# A nanobody against a DUF1667 domain-containing protein

The target, a DUF1667 domain-containing protein from Thomasclavelia ramosa: MNDMEVIKLTCINCPLGCALEVRYIDEEYVVTGNRCIRGKKYALAEISNPTRILTTTIRVKNSPYMLSVKSNGGIAKDKIFECIQILKEIEVQAPISMNEIIVANILDSGIDIVATKSIGGDELYG

The starting nanobody (VHH): DVQLVESGGGLVQPGGSLRLSCAASESISSIVQVAWYRQGPGEQRELVAVIYSSGFTYYADSVKGRFTISRDNAKNMVYLLMSNLRPEDTAVYYCNRGSKSPWGQGTQVTVSS

Folding the sequences together gives this model.
Amino acid sequence: MNDMEVIKLTCINCPLGCALEVRYIDEEYVVTGNRCIRGKKYALAEISNPTRILTTTIRVKNSPYMLSVKSNGGIAKDKIFECIQILKEIEVQAPISMNEIIVANILDSGIDIVATKSIGGDELYG
Amino acid sequence: DVQLVESGGGLVQPGGSLRLSCAASESISSIVQVAWYRQGPGEQRELVAVIYSSGFTYYADSVKGRFTISRDNAKNMVYLLMSNLRPEDTAVYYCNRGSKSPWGQGTQVTVSS
């Protein structure tokens, strides 16, 4: 049987944070480690729609500094590369405040790309 | 601080075309994205199209192939050219940069025979 792959997750549905394992056995996904049905449902949903936090940098016009950014939620794993391609071609202008939304609702994800630092107007070339 | 003002809505028959305009109060070359949204009666506002400062565009599946978003930096305008309009495209259309900017009044598009 296909016992070689185990997907490990931490349940987010309660403070217990159950350590979950998902295996593909006999053409079915089998979840173990859950203490309630919600942990099982969470694990099955996660393997169907994996998401990741995106972190990267964006060019700042007339500045030697790059702006560090992150997504404010999980972006579908299969959309991450396209998001990065979009962000690589964007240039922003100072001043920029920490937590400012740089790109809203990227690729209709419902997720924003936000600044993780501030860049003042006095941090430009010259 | 950037103000975006929608215009160009109206009544049009199914299969018709209409071009919406979004006028910016400052240079759109410094605006990272401009998006068109729409809200039909009793519905939530939904994304229609986005144009990024890089020139990349994104379209909702429901309008792909029928709508074209474009921008004109010299006129500080973003346009939404809507072709082959259908009754389900009836909505108030808004343009917005998507950050903390408030929504404008929108422009009504009505597709009806």

The site joins a target helix bearing I86 and E89 to loop residues I90, V103, A104, L107 and D108, a largely hydrophobic patch with acidic edges. From the binder's CDR1, V32 meets I90, while Q33 lies against V103 and A104 and hydrogen-bonds to the A104 backbone. In CDR2, Y52 touches I86, S54 touches E89, F56 spans both, and Y58 covers L107 and D108. Framework residue L47 also reaches D108.

Numbering runs sequentially along each chain, without an antibody scheme. All structures and binding effects here are computed, and none is measured. Each variant is built on the current lead, initially the starting nanobody, and compared with it.

## CDR1 and CDR2 across the patch

Carrying Q33M/S54R, the binder is predicted to bind far worse than the current lead. No reliable pose emerges. Methionine cannot supply the hydrogen bond from binder Q33 to the target's A104 backbone, and arginine adds considerable bulk beside target E89, despite its complementary charge. Either swap could be responsible.

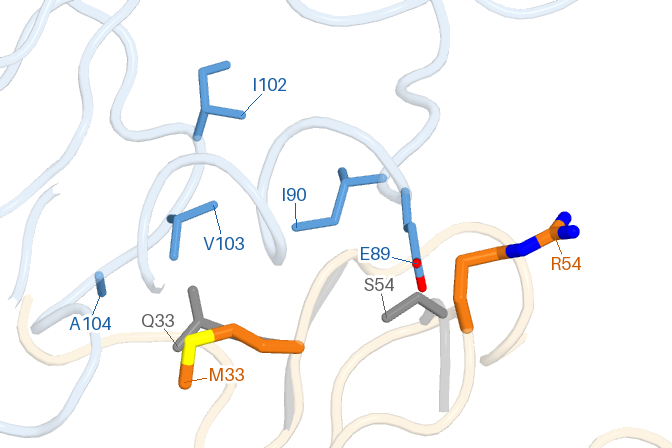
Q33M/S54R is overlaid on the earlier pose near target E89, V103 and A104, with old side chains gray, new ones orange and target residues blue. The close-ups each come from a single predicted structure, whose polar contacts are dashed; only those that persist from model to model count as bonds in the text.

S53M, when compared with the current lead, produces tighter predicted binding. The serine at this CDR2 position only grazes target I90, whereas methionine settles against both I90 and E91. Its long, flexible side chain probably covers nonpolar surface that serine cannot reach. This variant becomes the current lead.

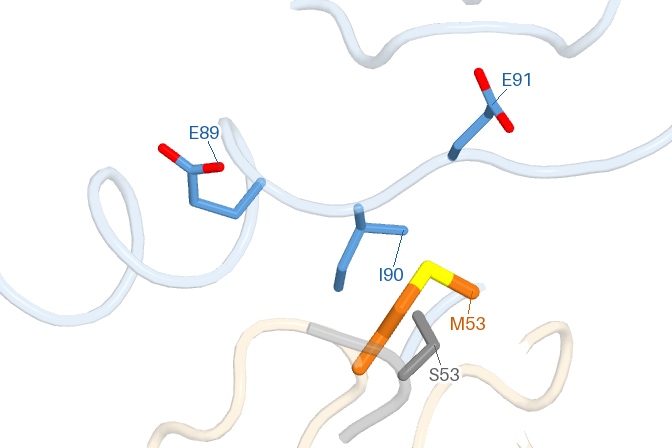
S53M is shown beside target E89, I90 and E91.

For the Q33F/Y58L variant, binding to the target probably deteriorates sharply. Its placement is too uncertain to read contacts from. Phenylalanine lacks the amide that binder Q33 offers the target's A104 backbone, and leucine removes the flat ring over target L107 and D108. The two effects cannot be separated.

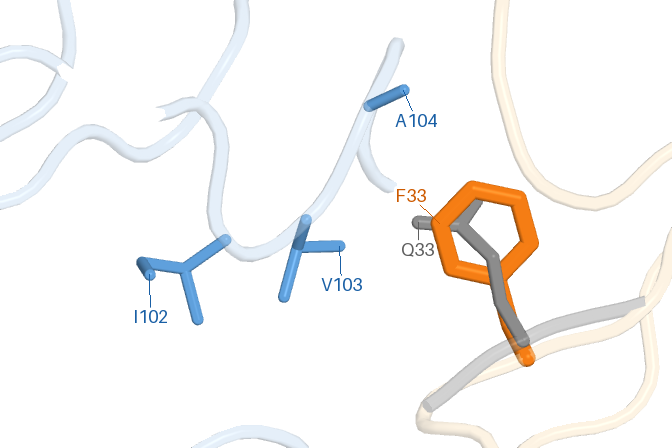
Q33F is overlaid on the earlier pose near target I102, V103 and A104.

As far as binding the target goes, Y52K is predicted to be strongly detrimental. In the current lead, binder Y52 rests against target I86 and V103 and hydrogen-bonds to the L107 backbone. With lysine, no convincing complex forms. The likely cost is trading a ring that serves both roles for a flexible, charged chain among hydrophobic neighbours.

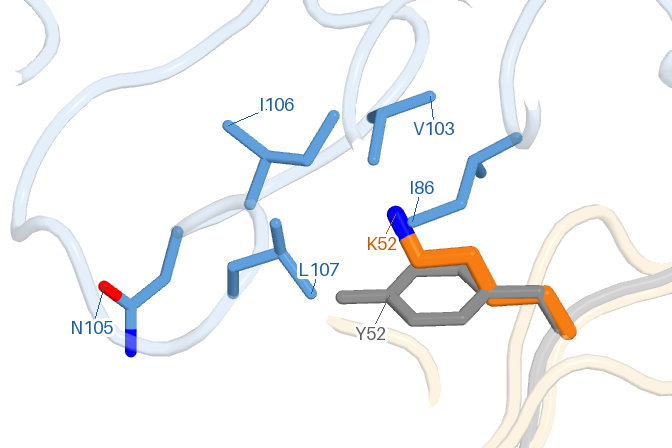
Y52K is overlaid on the earlier pose among target I86, V103 and L107.

With S54T/G98A, the binder is expected to bind far worse than the current lead. Binder S54 ordinarily touches target E89, and G98 in CDR3 just brushes target A104, but the variant has no dependable pose. Each swap adds only a methyl group. Crowding or altered loop geometry is possible, though the contacts do not explain so large a loss.

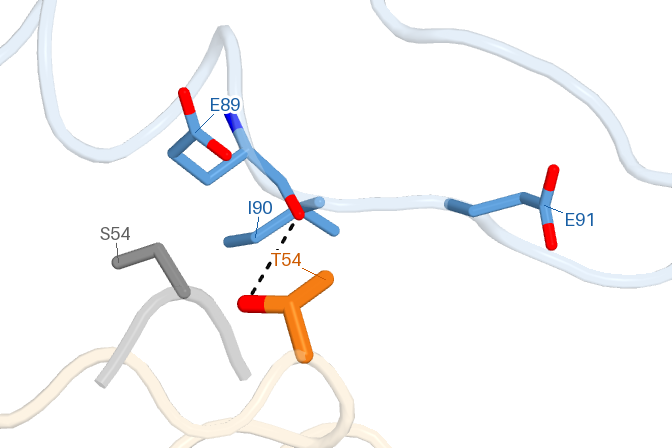
S54T is shown with target E89, I90 and E91.

## Along the target loop from V103 to D108

Y58R, set against the current lead, produces much looser predicted binding. The tyrosine covers target L107 and D108, so arginine might seem a natural partner for the aspartate. Instead it keeps only the L107 contact and comes close to target K79. Repulsion between these positive charges probably compounds the loss of the ring.

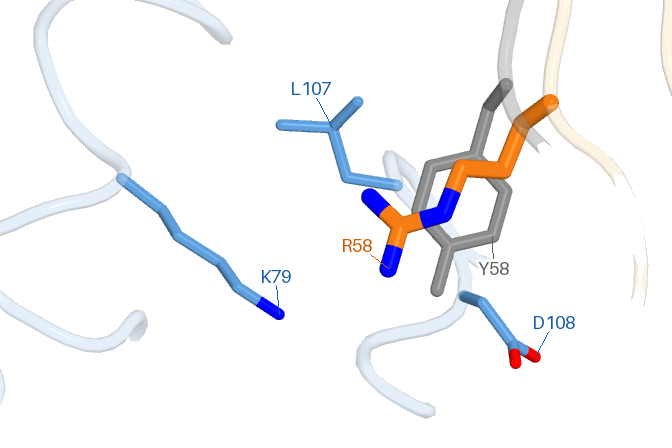
Y58R is shown with target K79, L107 and D108.

For the Y52S/Y58R variant, predicted binding deteriorates severely. The binder cannot be placed with confidence. Serine keeps a hydroxyl at position 52 but is probably too short to stand in for tyrosine against target I86, V103 and the L107 backbone. Since Y58R is already damaging alone, the serine's share is unknown.

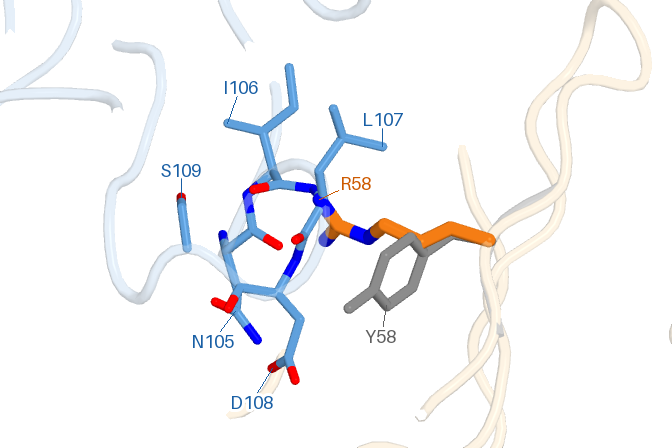
Y58R is overlaid on the earlier pose along target N105 to S109.

For binding the target, Y58A is predicted to be detrimental. Alanine only skims target L107 and loses D108. The penalty is smaller than with arginine, which suggests that removing the ring costs useful packing and that a positive charge here costs something more.

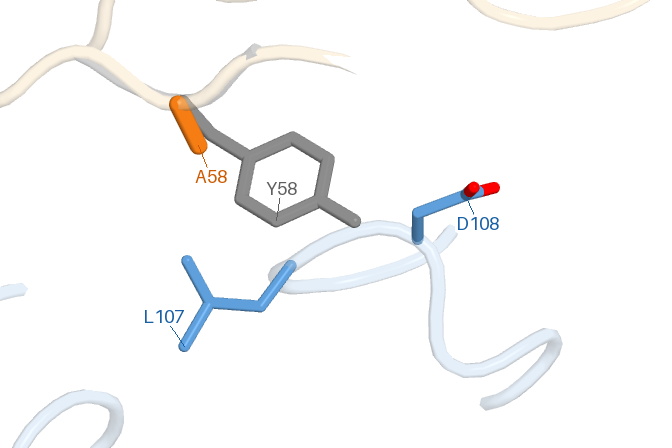
Y58A is shown beside target L107 and D108.

Carrying Y52K/S99R, the binder is predicted to bind far worse than the current lead. Again there is no trustworthy pose. Binder S99, in CDR3, has only glancing contact with target I101 and A104, and arginine there does not rescue the lysine at 52. Y52K does comparable harm alone, so little can be inferred about position 99.

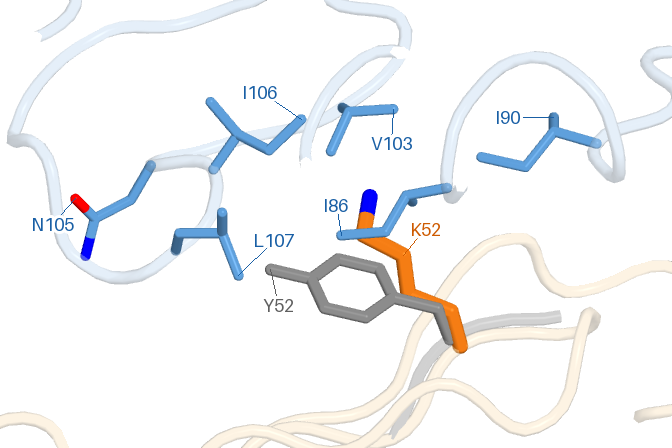
Y52K is overlaid on the earlier pose near target I86, I90, V103 and L107.

Q33W, when compared with the current lead, produces much looser computed binding. This single swap leaves the pose unresolved. Tryptophan is far bulkier than glutamine and probably cannot fit against target V103 and A104 while preserving the backbone hydrogen bond. Together with the methionine and phenylalanine variants, it suggests that binder position 33 needs a slim polar group.

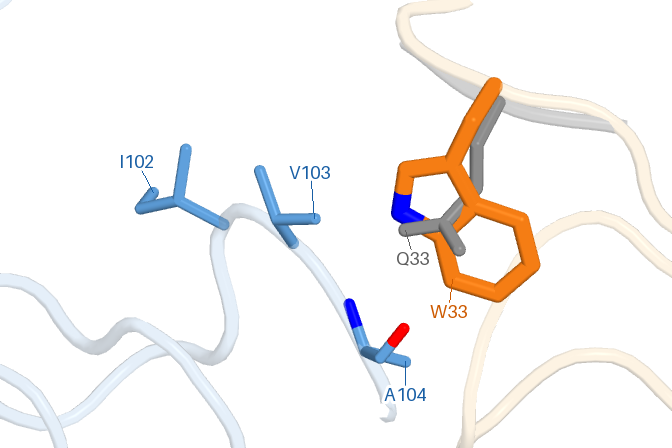
Q33W is overlaid on the earlier pose beside target I102, V103 and A104.

## CDR1 and the loop beyond the helix

For the S30M/Y58F variant, binding to the target probably improves. Binder S30 hardly reaches target Q93, whereas methionine lies across K61, E91, V92 and Q93, where it can meet the valine and the carbon stems of the polar residues. F58 keeps the tyrosine's contacts with target L107 and D108, suggesting that the hydroxyl is dispensable. The new contacts point toward M30, but neither swap is tested alone. Both pass into the current lead.

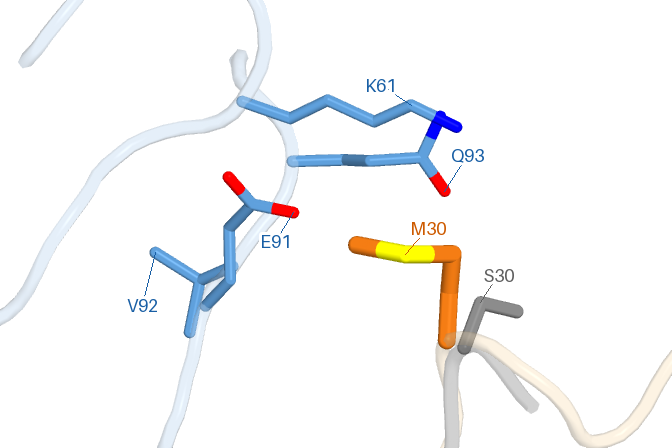
S30M is shown with target K61, E91, V92 and Q93.

As far as binding goes, V32S is predicted to be highly detrimental. Serine retains the valine's contact with target I90 and even adds a hydrogen bond to the I102 backbone, so the contacts alone do not explain the drop. Plausibly, the branched nonpolar valine fills this spot better, and the new bond does not repay the cost of burying a hydroxyl.

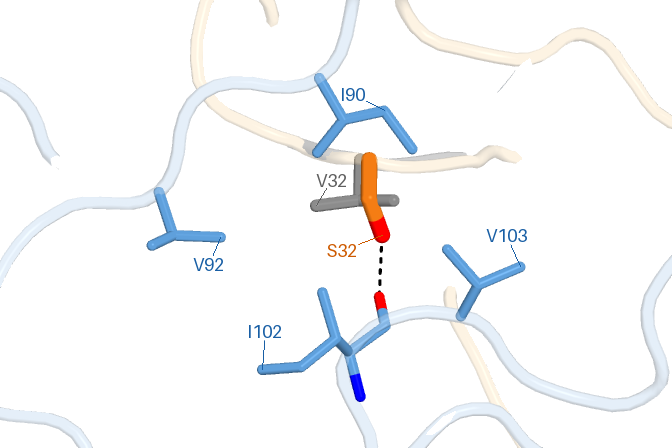
V32S is shown among target I90, V92, I102 and V103.

With M30N/V32R, the binder is expected to bind far worse than the current lead. N30 makes no lasting target contact, and R32 leaves target I90 to touch I102 and form a salt bridge with target E100. The pose shifts. Binder Y52 gains contact with I90, and new hydrogen bonds link binder S54 to the E89 backbone and the binder's L47 backbone to D108. However, Y52 loses its bond to the L107 backbone, and binder M53 comes away from I90 and E91. The new interactions apparently cannot make up for these losses, which cannot be assigned to either swap alone.

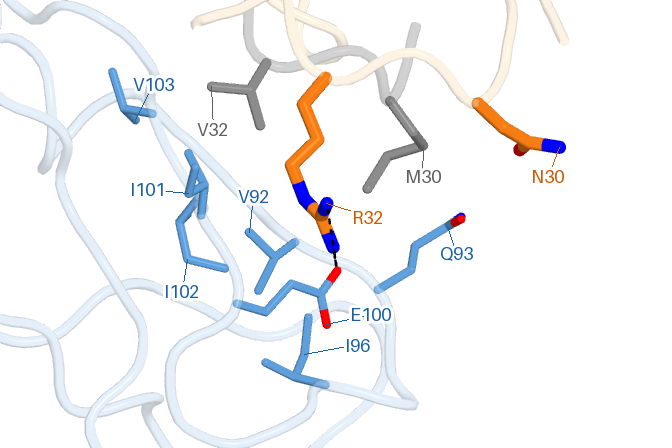
M30N/V32R is shown near target V92, Q93, E100 and I102.

## CDR2 beside E89 and CDR3 beside A104

S54G, compared with the current lead, produces tighter predicted binding. Contact with target E89 actually fades to a light touch, so added packing is not the explanation. Glycine may let CDR2 turn more comfortably or relieve crowding, which would also fit the earlier variants containing arginine or threonine here. The swap joins the current lead.

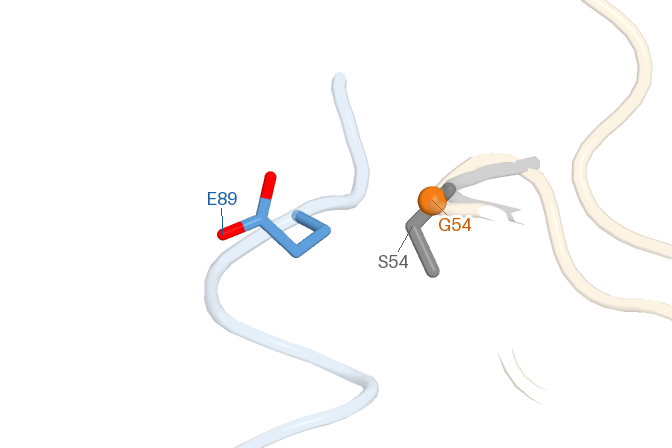
S54G is shown beside target E89.

For the G98R variant, binding to the target probably stays about the same. Like glycine, arginine only brushes target A104. A hydrogen bond appears elsewhere, between binder framework residue Y37 and target N105, but brings no clear predicted gain. The current lead keeps G98.

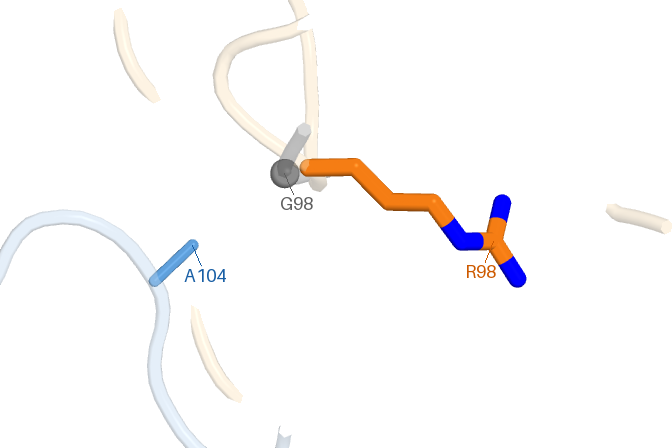
G98R is shown beside target A104.

In terms of predicted binding, G98V is neutral. Valine makes fuller contact with target A104, yet that appears to count for little, and the swap is not kept. Position 98 evidently accepts quite different side chains. This casts suspicion on the threonine in S54T/G98A, although that variant was built on an earlier lead.

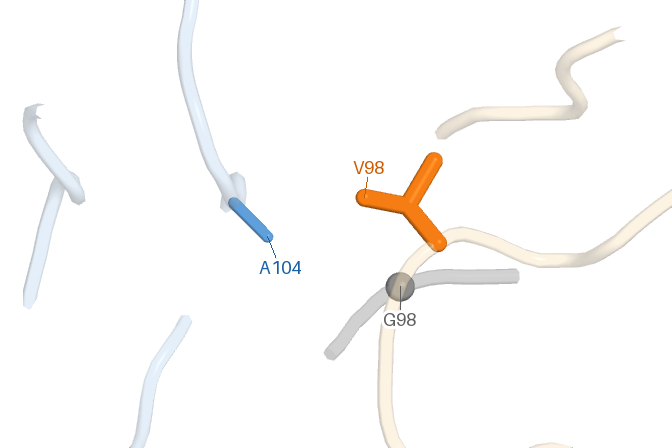
G98V is shown next to target A104.

Carrying G54Y, the binder is predicted to bind worse than the current lead. Tyrosine restores firm contact with target E89, so once more that contact brings no evident reward. The result supports the idea that binder position 54 benefits from glycine's small size or backbone freedom.

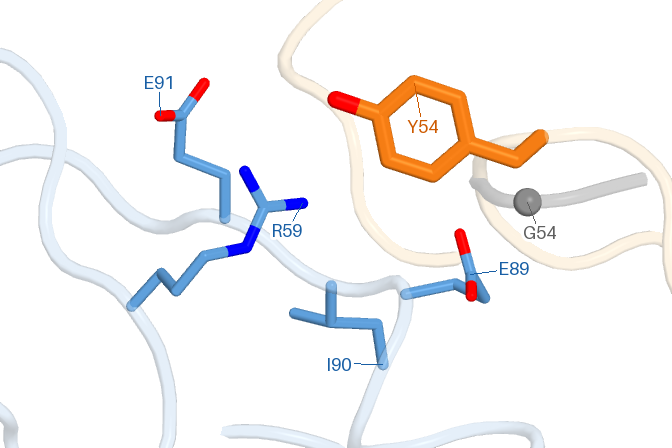
G54Y is shown with target R59, E89, I90 and E91.

Y52L/S99E, when compared with the current lead, produces much looser predicted binding. No credible pose results. Leucine is hydrophobic enough for target I86 and V103, but its side chain cannot hydrogen-bond to the L107 backbone. Glutamate at 99 meanwhile brings a charge toward the nonpolar target residues I101 and A104. Both may contribute.

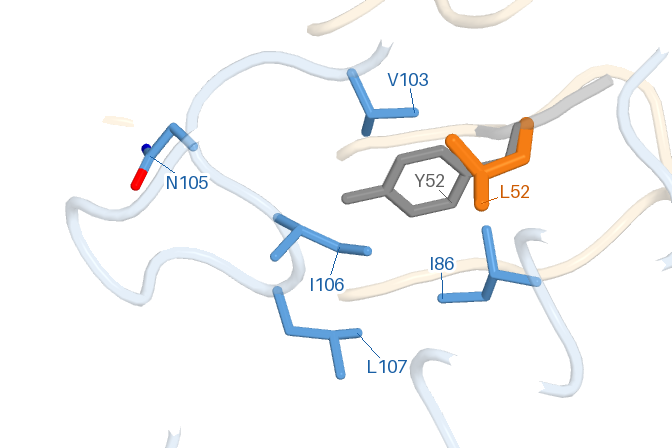
Y52L is overlaid on the earlier pose among target I86, V103 and L107.

## The assembled interface

The best design carries S30M/S53M/S54G/Y58F. It is predicted to bind far better than the starting nanobody, with a confidently modelled interface.

Its sequence: DVQLVESGGGLVQPGGSLRLSCAASESISMIVQVAWYRQGPGEQRELVAVIYMGGFTFYADSVKGRFTISRDNAKNMVYLLMSNLRPEDTAVYYCNRGSKSPWGQGTQVTVSS

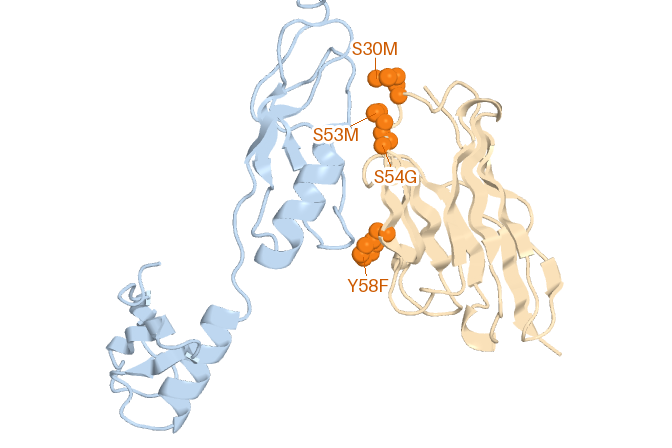
The whole final complex shows the target in pale blue and the binder in pale orange, with side chains that differ from the start as orange spheres.

## What the target wants

The predictions favor hydrophobic coverage of the patch, anchored by hydrogen bonds to the target's loop backbone. Binder Q33 bonds to A104, and Y52 bonds to L107 while resting against I86 and V103. Every variant that replaces either one is predicted to bind far worse, so both are worth keeping. So is the small, nonpolar V32 against target I90.

Around this core, the predictions favor methionine at binder position 53 over target I90 and E91, an uncharged aromatic ring at 58 over L107 and D108, and glycine at 54. Methionine at 30 extends the interface to target K61 and E91 through Q93, though its predicted benefit is seen only alongside Y58F. Binder F56 against target E82 and I86, L47 against D108 and K100 against I101 complete the final interface but are untested. Position 98 tolerates arginine or valine without a clear predicted gain.

The predictions argue against bulk at binder positions 33 and 54, polar residues at 32, lysine at 52, and a positive charge at 58 near target K79. On this surface, an extra hydrogen bond or salt bridge is not expected to help if it comes at the expense of the hydrophobic fit or the backbone anchors.